Scientist: The target is putative aconitase subunit 2 from Bacillales, with this sequence: MNKIKNVIPIQKAFGDPITSDVVVLTGGFSPRYHLNRVTGEFSVEGHPIDGQKVSGKILVCDYARGGIAAGWALNMLKDKGFAPSALVFMKANPVMVQGAIFADIPIAEGFDEAYFELLKQSTRITLDAEKKQIIIES

The starting minibinder is: SFRRYLLRLIARARRLLRELERNLGDGPRDREIREIIRVMRRILRKARHYAETVDEDDDDDREIMDLVDLALIYIYYWIFTVKSALSQ

A model of the two together, with the target as the first chain:
Amino acid sequence: MNKIKNVIPIQKAFGDPITSDVVVLTGGFSPRYHLNRVTGEFSVEGHPIDGQKVSGKILVCDYARGGIAAGWALNMLKDKGFAPSALVFMKANPVMVQGAIFADIPIAEGFDEAYFELLKQSTRITLDAEKKQIIIES
Amino acid sequence: SFRRYLLRLIARARRLLRELERNLGDGPRDREIREIIRVMRRILRKARHYAETVDEDDDDDREIMDLVDLALIYIYYWIFTVKSALSQ
Repeated sequence: MNKIKNVIPIQKAFGDPITSDVVVLTGGFSPRYHLNRVTGEFSVEGHPIDGQKVSGKILVCDYARGGIAAGWALNMLKDKGFAPSALVFMKANPVMVQGAIFADIPIAEGFDEAYFELLKQSTRITLDAEKKQIIIES
Repeated sequence: SFRRYLLRLIARARRLLRELERNLGDGPRDREIREIIRVMRRILRKARHYAETVDEDDDDDREIMDLVDLALIYIYYWIFTVKSALSQ
């Protein structure tokens, strides 16, 4: 039984609540660069997650990268079953927000950077868009 | 195709605006949001017309489609922002 839960406030969020395994990637996230569109696996050289399945993970990153094509790429990945289950950014961009909402991928923006190390130590989180918070489950 | 993508984006935006409007109350801020939704519906109707009628191979018409996409990006971001502000 978990007696203490860490709750991380977020500034903006959209989507249904979701609990899943979390992956934290430092730096900018680009669907075209960090995800393999053919295999549905992470493509992050030197990271333990490299080669692992993208589906079923909540992806936490510093910021969103990419122009108009990034939104299109997310939707193509979702159609193939290769998209993350949710996206969490310290700083998103409008293109990524549109892509995520259209693909029915829950998306959040605006957690304080002080929580980044806590998220790196986490294995499962809940993203609750209605309450604008992340709950650390384990 | 890019045309089909834009038409799907437009259809989804219209649904999202209906859902947002359904959840509004009667306060001054809610009335202001409702007025912006009316403007966005007009923009979406015009966007749909352009997406359905332009020639994708014509350079000038392609520029119009890019402007439609840009408008949709900002409409979606506005929805994201407002929905978040209305949540607890």

Colleague: All the structures and binding changes here are computed predictions, unconfirmed by measurement.

Scientist: Briefly: Y5G, L72F and I79T in the binder, and predicted binding?

Colleague: They impair it severely. In the parent sequence, Y5 on helix 1 lies against target W72 and F102 and hydrogen-bonds to target Q98, while L72 and I79 on helix 3 make little or no contact. Losing the tyrosine ring to glycine, which also tends to destabilise helices, is a plausible cause, but the variant cannot be placed reliably on the target.

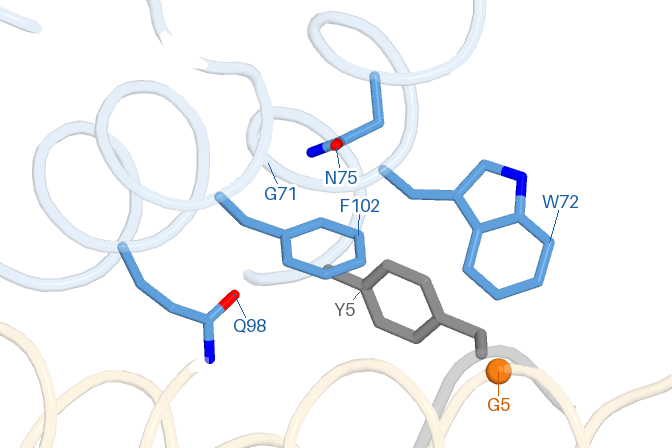
Y5G, laid onto the parent's pose near target W72, Q98 and F102, with the old side chain gray, the new residue orange and target residues blue. The close-ups each come from a single predicted structure, whose polar contacts are dashed; some don't hold up in repeat predictions, and the text doesn't count them.

Scientist: Is the variant with L9F and S84A expected to keep, gain or lose binding?

Colleague: Likely to lose binding. Binder L9 rests against target Q98 and F102, where phenylalanine may be too bulky. Binder S84, on helix 3, hydrogen-bonds to the backbone of target A13, and alanine lacks the hydroxyl for that. The variant's placement is uncertain, and either substitution could be responsible.

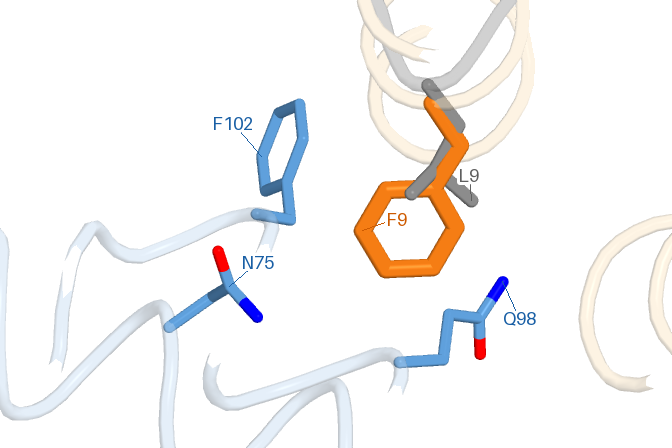
L9F beside target N75, Q98 and F102.

Scientist: What verdict would you give R12K?

Colleague: Very favourable; predicted binding rises sharply, and this becomes the parent sequence. Like arginine, the lysine on helix 1 hydrogen-bonds to the backbone of target I101 and F102, leans on F102 and forms a salt bridge with target D104. Meanwhile, target Q98 trades its hydrogen bond with binder Y5 for one with the backbone of binder I73. Lysine's compact charged group may fit better, but such similar contacts don't explain so large a gain.

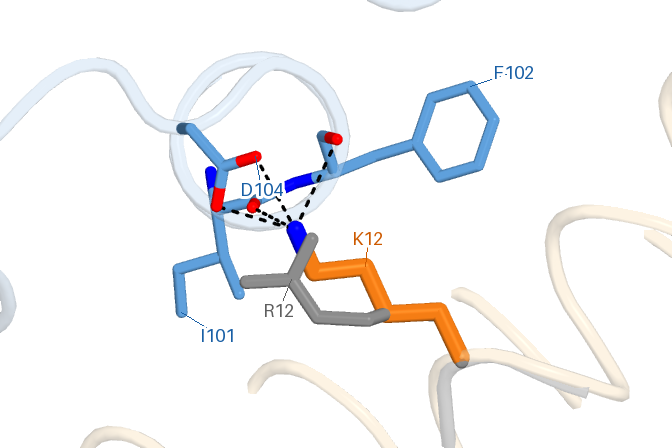
R12K beside target I101, F102 and D104.

Scientist: Gain, loss or no change from R8L, K12Q and K83E?

Colleague: A large predicted loss, with no dependable model of the complex. In the parent, binder R8 touches target F102, while binder K12 and K83 pair with target D104 and E130, respectively. Glutamine cannot make a salt bridge, and glutamate could repel E130. Removing positive charge near these acids probably hurts, though no single substitution can be blamed.

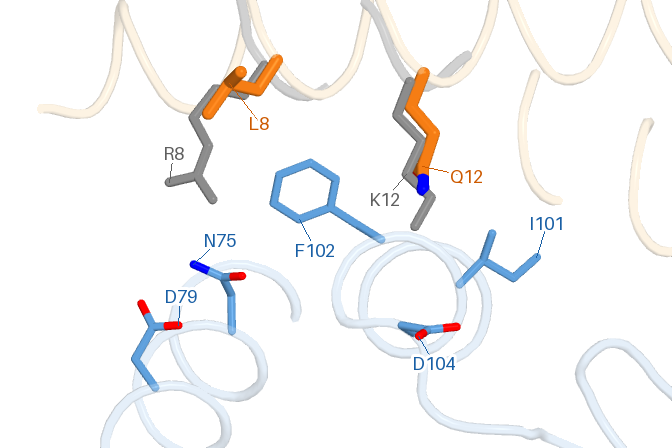
K12Q and R8L with target N75, D79, I101, F102 and D104.

Scientist: Do R8H, L72K and Y76W weaken or strengthen the binder's grip?

Colleague: They are predicted to weaken it greatly. Binder Y76, on helix 3, nestles against target Q98, I101 and F102, where tryptophan may not fit. Histidine could also disturb position 8's contact with target F102, and lysine puts a charge where L72 grazes target Q98. Without a reliable placement, these remain guesses.

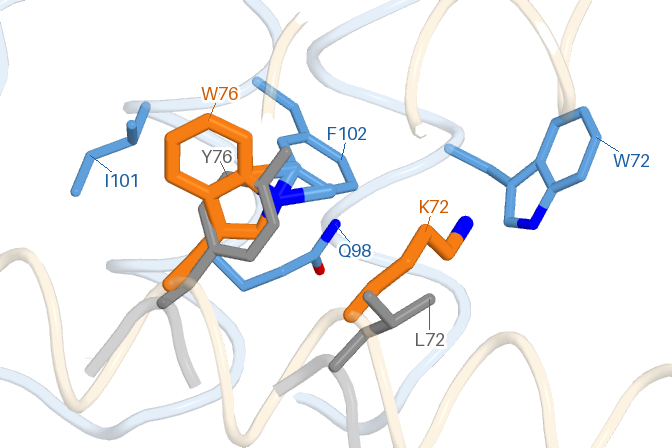
Y76W and L72K with target W72, Q98, I101 and F102.

Scientist: What is the expected binding outcome of S87N?

Colleague: Probably unchanged binding, so the parent stays. S87, in the binder's tail, lies against target E130 and K132. Asparagine only brushes them, and binder K83 loses its salt bridge to E130, suggesting that these contacts contribute little.

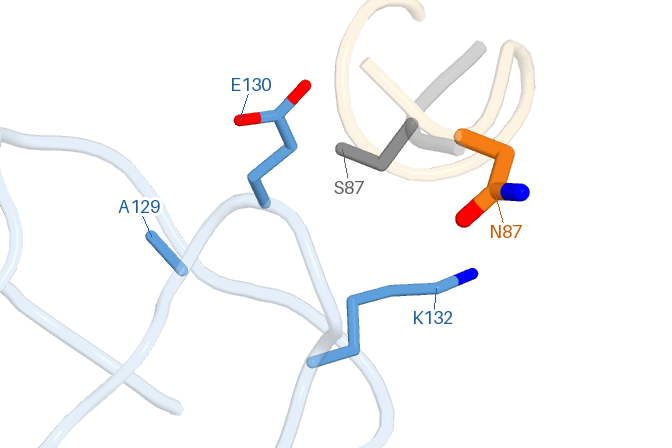
S87N near target A129, E130 and K132.

Scientist: Briefly: D69Q and binding?

Colleague: No appreciable effect is predicted, and it isn't kept. Binder D69, on helix 3, skims target I68 and Q98. The longer, neutral glutamine settles against I68, but binder I73 loses its backbone hydrogen bond to Q98 and binder K83 its salt bridge, perhaps cancelling any benefit.

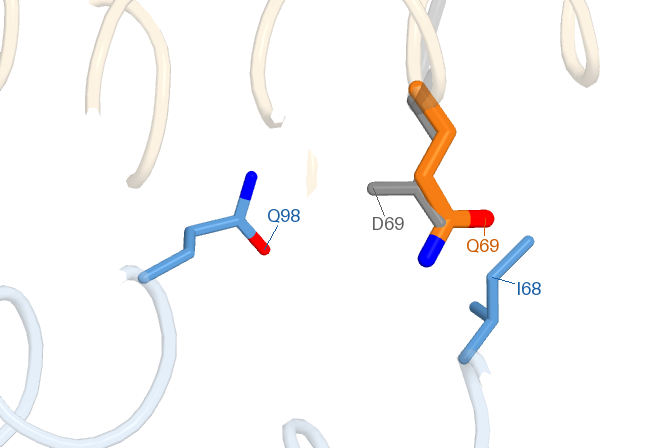
D69Q near target I68 and Q98.

Scientist: Should the variant with Y5K, L72F and Q88I keep, gain or lose binding?

Colleague: It is expected to lose binding. Lysine at position 5 still reaches target W72 but gives up target F102, and binder K12 loses its hydrogen bond to that residue's backbone. Binder positions 72 and 88 remain marginal. An aromatic ring may suit position 5, although both variants replacing Y5 also carry L72F.

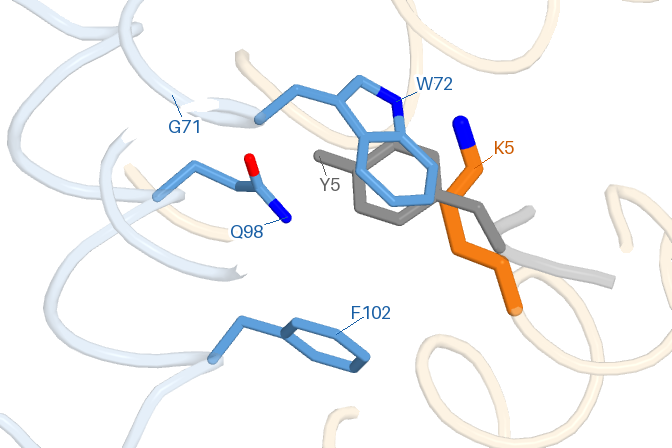
Y5K with target G71, W72, Q98 and F102.

Scientist: What is your verdict on L9Q with Q88S?

Colleague: Unfavourable; predicted binding goes down. Binder Q9 stays against target F102 and hydrogen-bonds to target Q98, but Q98 loses its bond to the backbone of binder I73. In the tail, S88 has no lasting contact and S87 slips off target E130. The new hydrogen bond may not repay those losses.

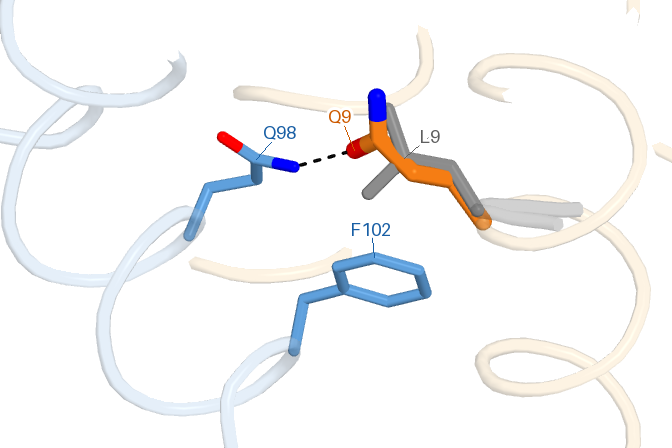
L9Q beside target Q98 and F102.

Scientist: Gain, loss or no change from E32R, D66L and L67M?

Colleague: A predicted gain, and all three enter the parent sequence. Position 32 on helix 2 and positions 66 and 67 on helix 3 make no persistent target contact before or after, so contacts don't explain it. Removing negative charges or steadying the helices might help.

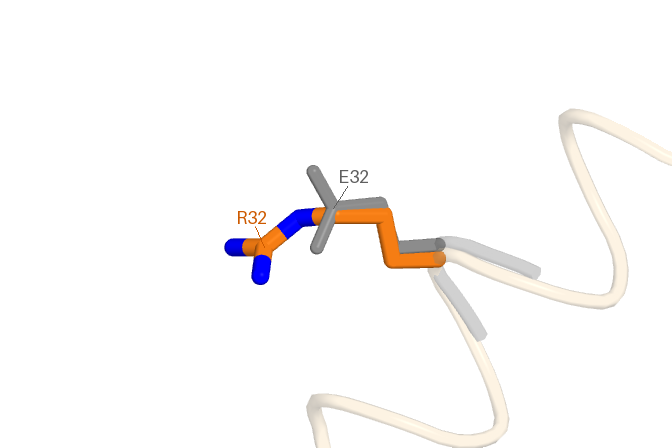
E32R, with no target residue close enough to draw.

Scientist: What outcome is expected from D69Q and S87N together?

Colleague: Probably improved binding, and both are carried forward. Binder Q69 meets target I68, while N87 now hydrogen-bonds to the backbone of target A129 and rests on target E130. The backbone of binder L72 gains a bond to target Q98, although binder F2 leaves target W72 and binder K83 loses its salt bridge. Each substitution is neutral alone in the earlier parent, so the gain may depend on their pairing or on the new background.

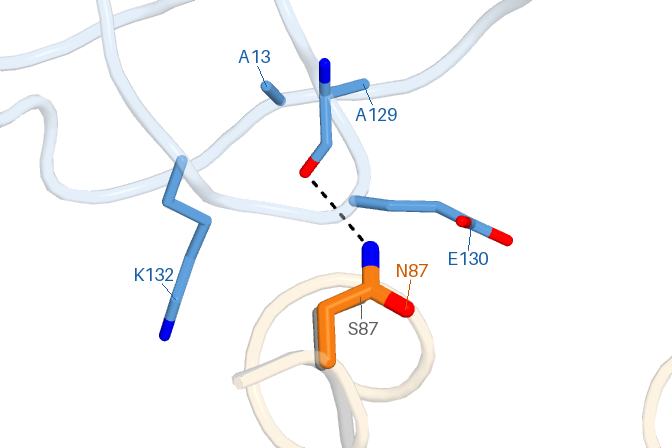
S87N with target A13, A129, E130 and K132.

Scientist: Does K46V weaken or strengthen the grip?

Colleague: Neither; the modelled grip is essentially unchanged, and K46 stays. Neither lysine nor valine engages the target from this helix 2 position, which probably explains the tolerance.

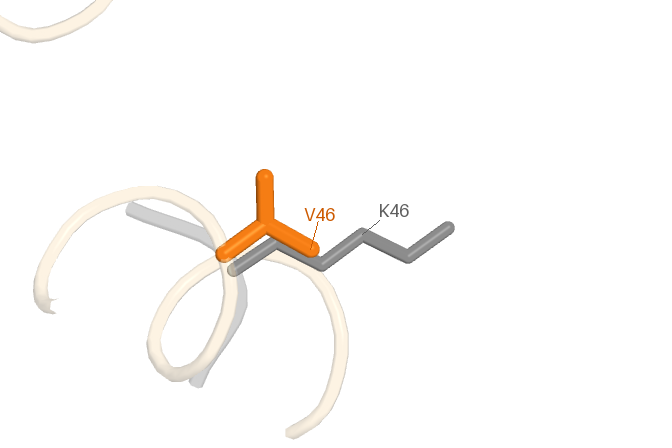
K46V, with no target residue within drawing range.

Scientist: Briefly: L70I and binding?

Colleague: No real effect in the prediction, so the parent stands. Neither isomer holds a target contact from this spot on helix 3. Binder F2 returns to target W72 without evident benefit.

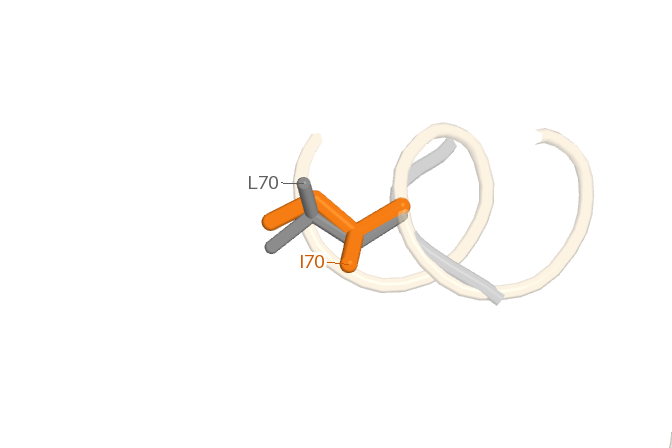
L70I, with no target residue near enough to show.

Scientist: Is the variant with S1M, S84Y and N87H expected to keep, gain or lose binding?

Colleague: Likely to lose binding. Binder S84 hydrogen-bonds to the backbone of target A13 and, through its own backbone, to target K132. Tyrosine exchanges these bonds for packing against target A13, A129 and E130. Binder H87 loses the asparagine's contacts, and M1 merely grazes target W72. Binder F80 additionally reaches target I107 and E109, but the extra packing apparently cannot replace the hydrogen bonds.

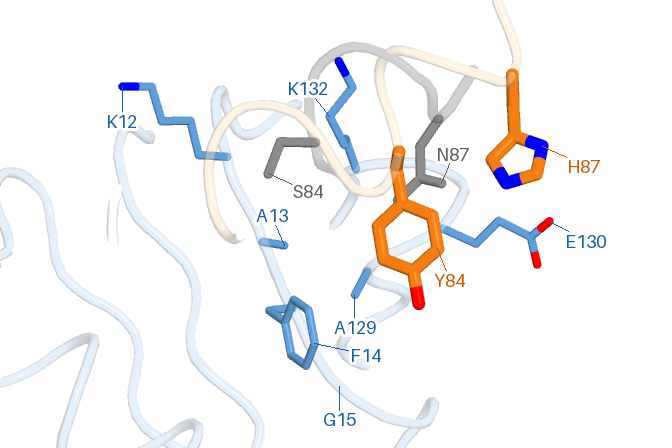
S84Y and N87H with target K12, A13, F14, A129, E130 and K132.

Scientist: What verdict would you give R8V, I73M and F80H?

Colleague: Very unfavourable; predicted binding falls steeply, and no convincing bound arrangement emerges. Binder F80 sits in a largely nonpolar patch formed by target K12, A13, F14, V97 and I101, which the more polar histidine probably suits poorly. However, binder R8 and I73 touch target F102 and P94, respectively, so their replacements may contribute.

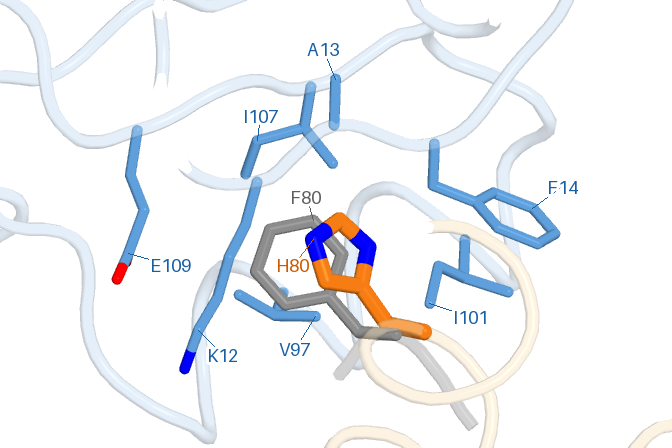
F80H among target K12, A13, F14, V97, I101, I107 and E109.

Scientist: Gain, loss or no change from L9Q, K83V and Q88S?

Colleague: A predicted gain, making this the parent sequence. Binder Q9 again hydrogen-bonds to target Q98 and touches F102, V83 keeps the lysine's contact with target F14, and S88 is peripheral. Target Q98 also regains a hydrogen bond from binder Y5 and packing from I73, while losing its bond to binder L72. Nonpolar valine may suit F14, since L9Q and Q88S fare worse without it, but the parent also differs, so K83V cannot take sole credit.

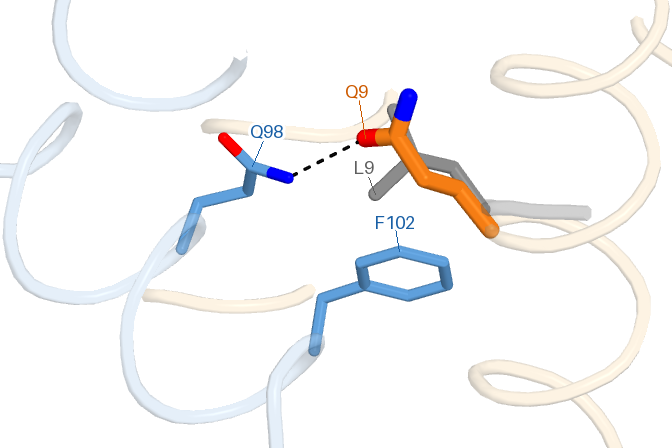
L9Q with target Q98 and F102.

Scientist: What is the expected binding outcome of F2G?

Colleague: Probably unchanged binding, and F2 stays. Glycine removes the ring lying against target W72 from the start of helix 1. Binder Y5 also loses its hydrogen bond to target Q98, and binder L70 its contact with target I68, so these interactions appear dispensable.

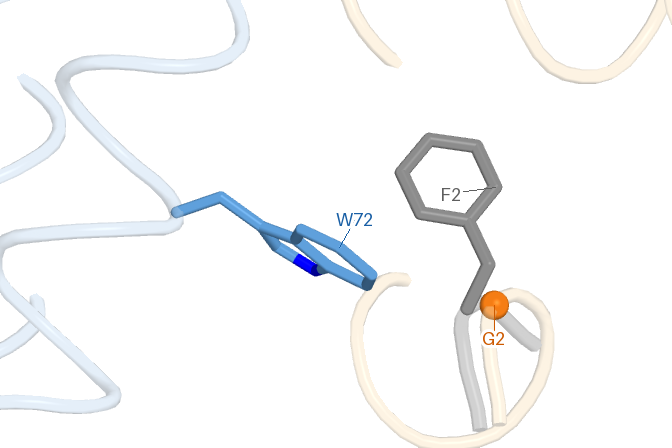
F2G beside target W72.

Scientist: Does I73L weaken or strengthen the grip?

Colleague: It weakens the predicted grip greatly. Binder I73 fits against target P94, V95 and Q98, whereas leucine misses P94. Binder K12 also loses its hydrogen bonds to the backbone of target I101 and F102, and Y5 its bond to Q98, though binder N87 regains target A129. The different branching may shift the whole binder on the target.

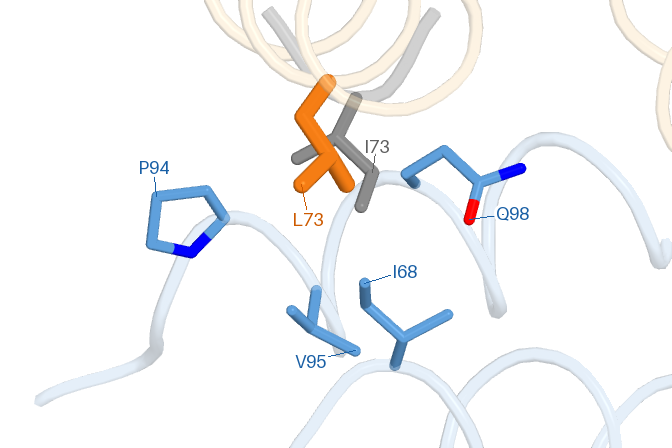
I73L with target I68, P94, V95 and Q98.

Scientist: Which design is best overall?

Colleague: The one carrying L9Q, R12K, E32R, D66L, L67M, D69Q, K83V, S87N and Q88S, which is predicted to bind far better than the start. Its sequence is: SFRRYLLRQIAKARRLLRELERNLGDGPRDRRIREIIRVMRRILRKARHYAETVDEDDDDDREIMLMVQLALIYIYYWIFTVVSALNS

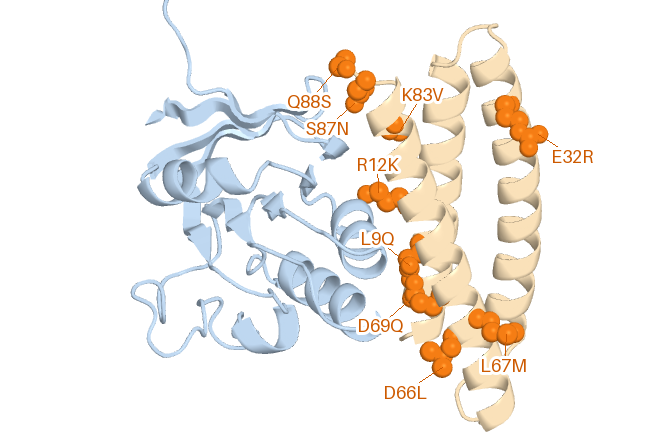
The final complex, with the target pale blue, the binder pale orange and side chains that differ from the start as orange spheres.

Scientist: What does this target want from a binder?

Colleague: The predictions favour helices 1 and 3 covering the target surface from P94 to F102, with polar anchors around it. The clearest preferences, from single substitutions, are lysine over arginine at binder position 12, facing target D104 and the neighbouring backbone, and isoleucine over leucine at 73, against target P94.

Combined substitutions suggest keeping the binder's aromatic Y5, Y76 and F80 on the nonpolar patches, R8 beside target F102, and a small hydrogen-bonding serine at 84. Binder Y77 also contacts target K12, P94 and V97, but is never varied. Binder Q9, Q69, V83 and N87 are favoured only in particular combinations, while positions 2, 46 and 70 tolerate the changes tried.

The predictions argue against combinations that remove the positive charge at binder position 12, replace the central aromatic residues or put a bulky side chain at 84.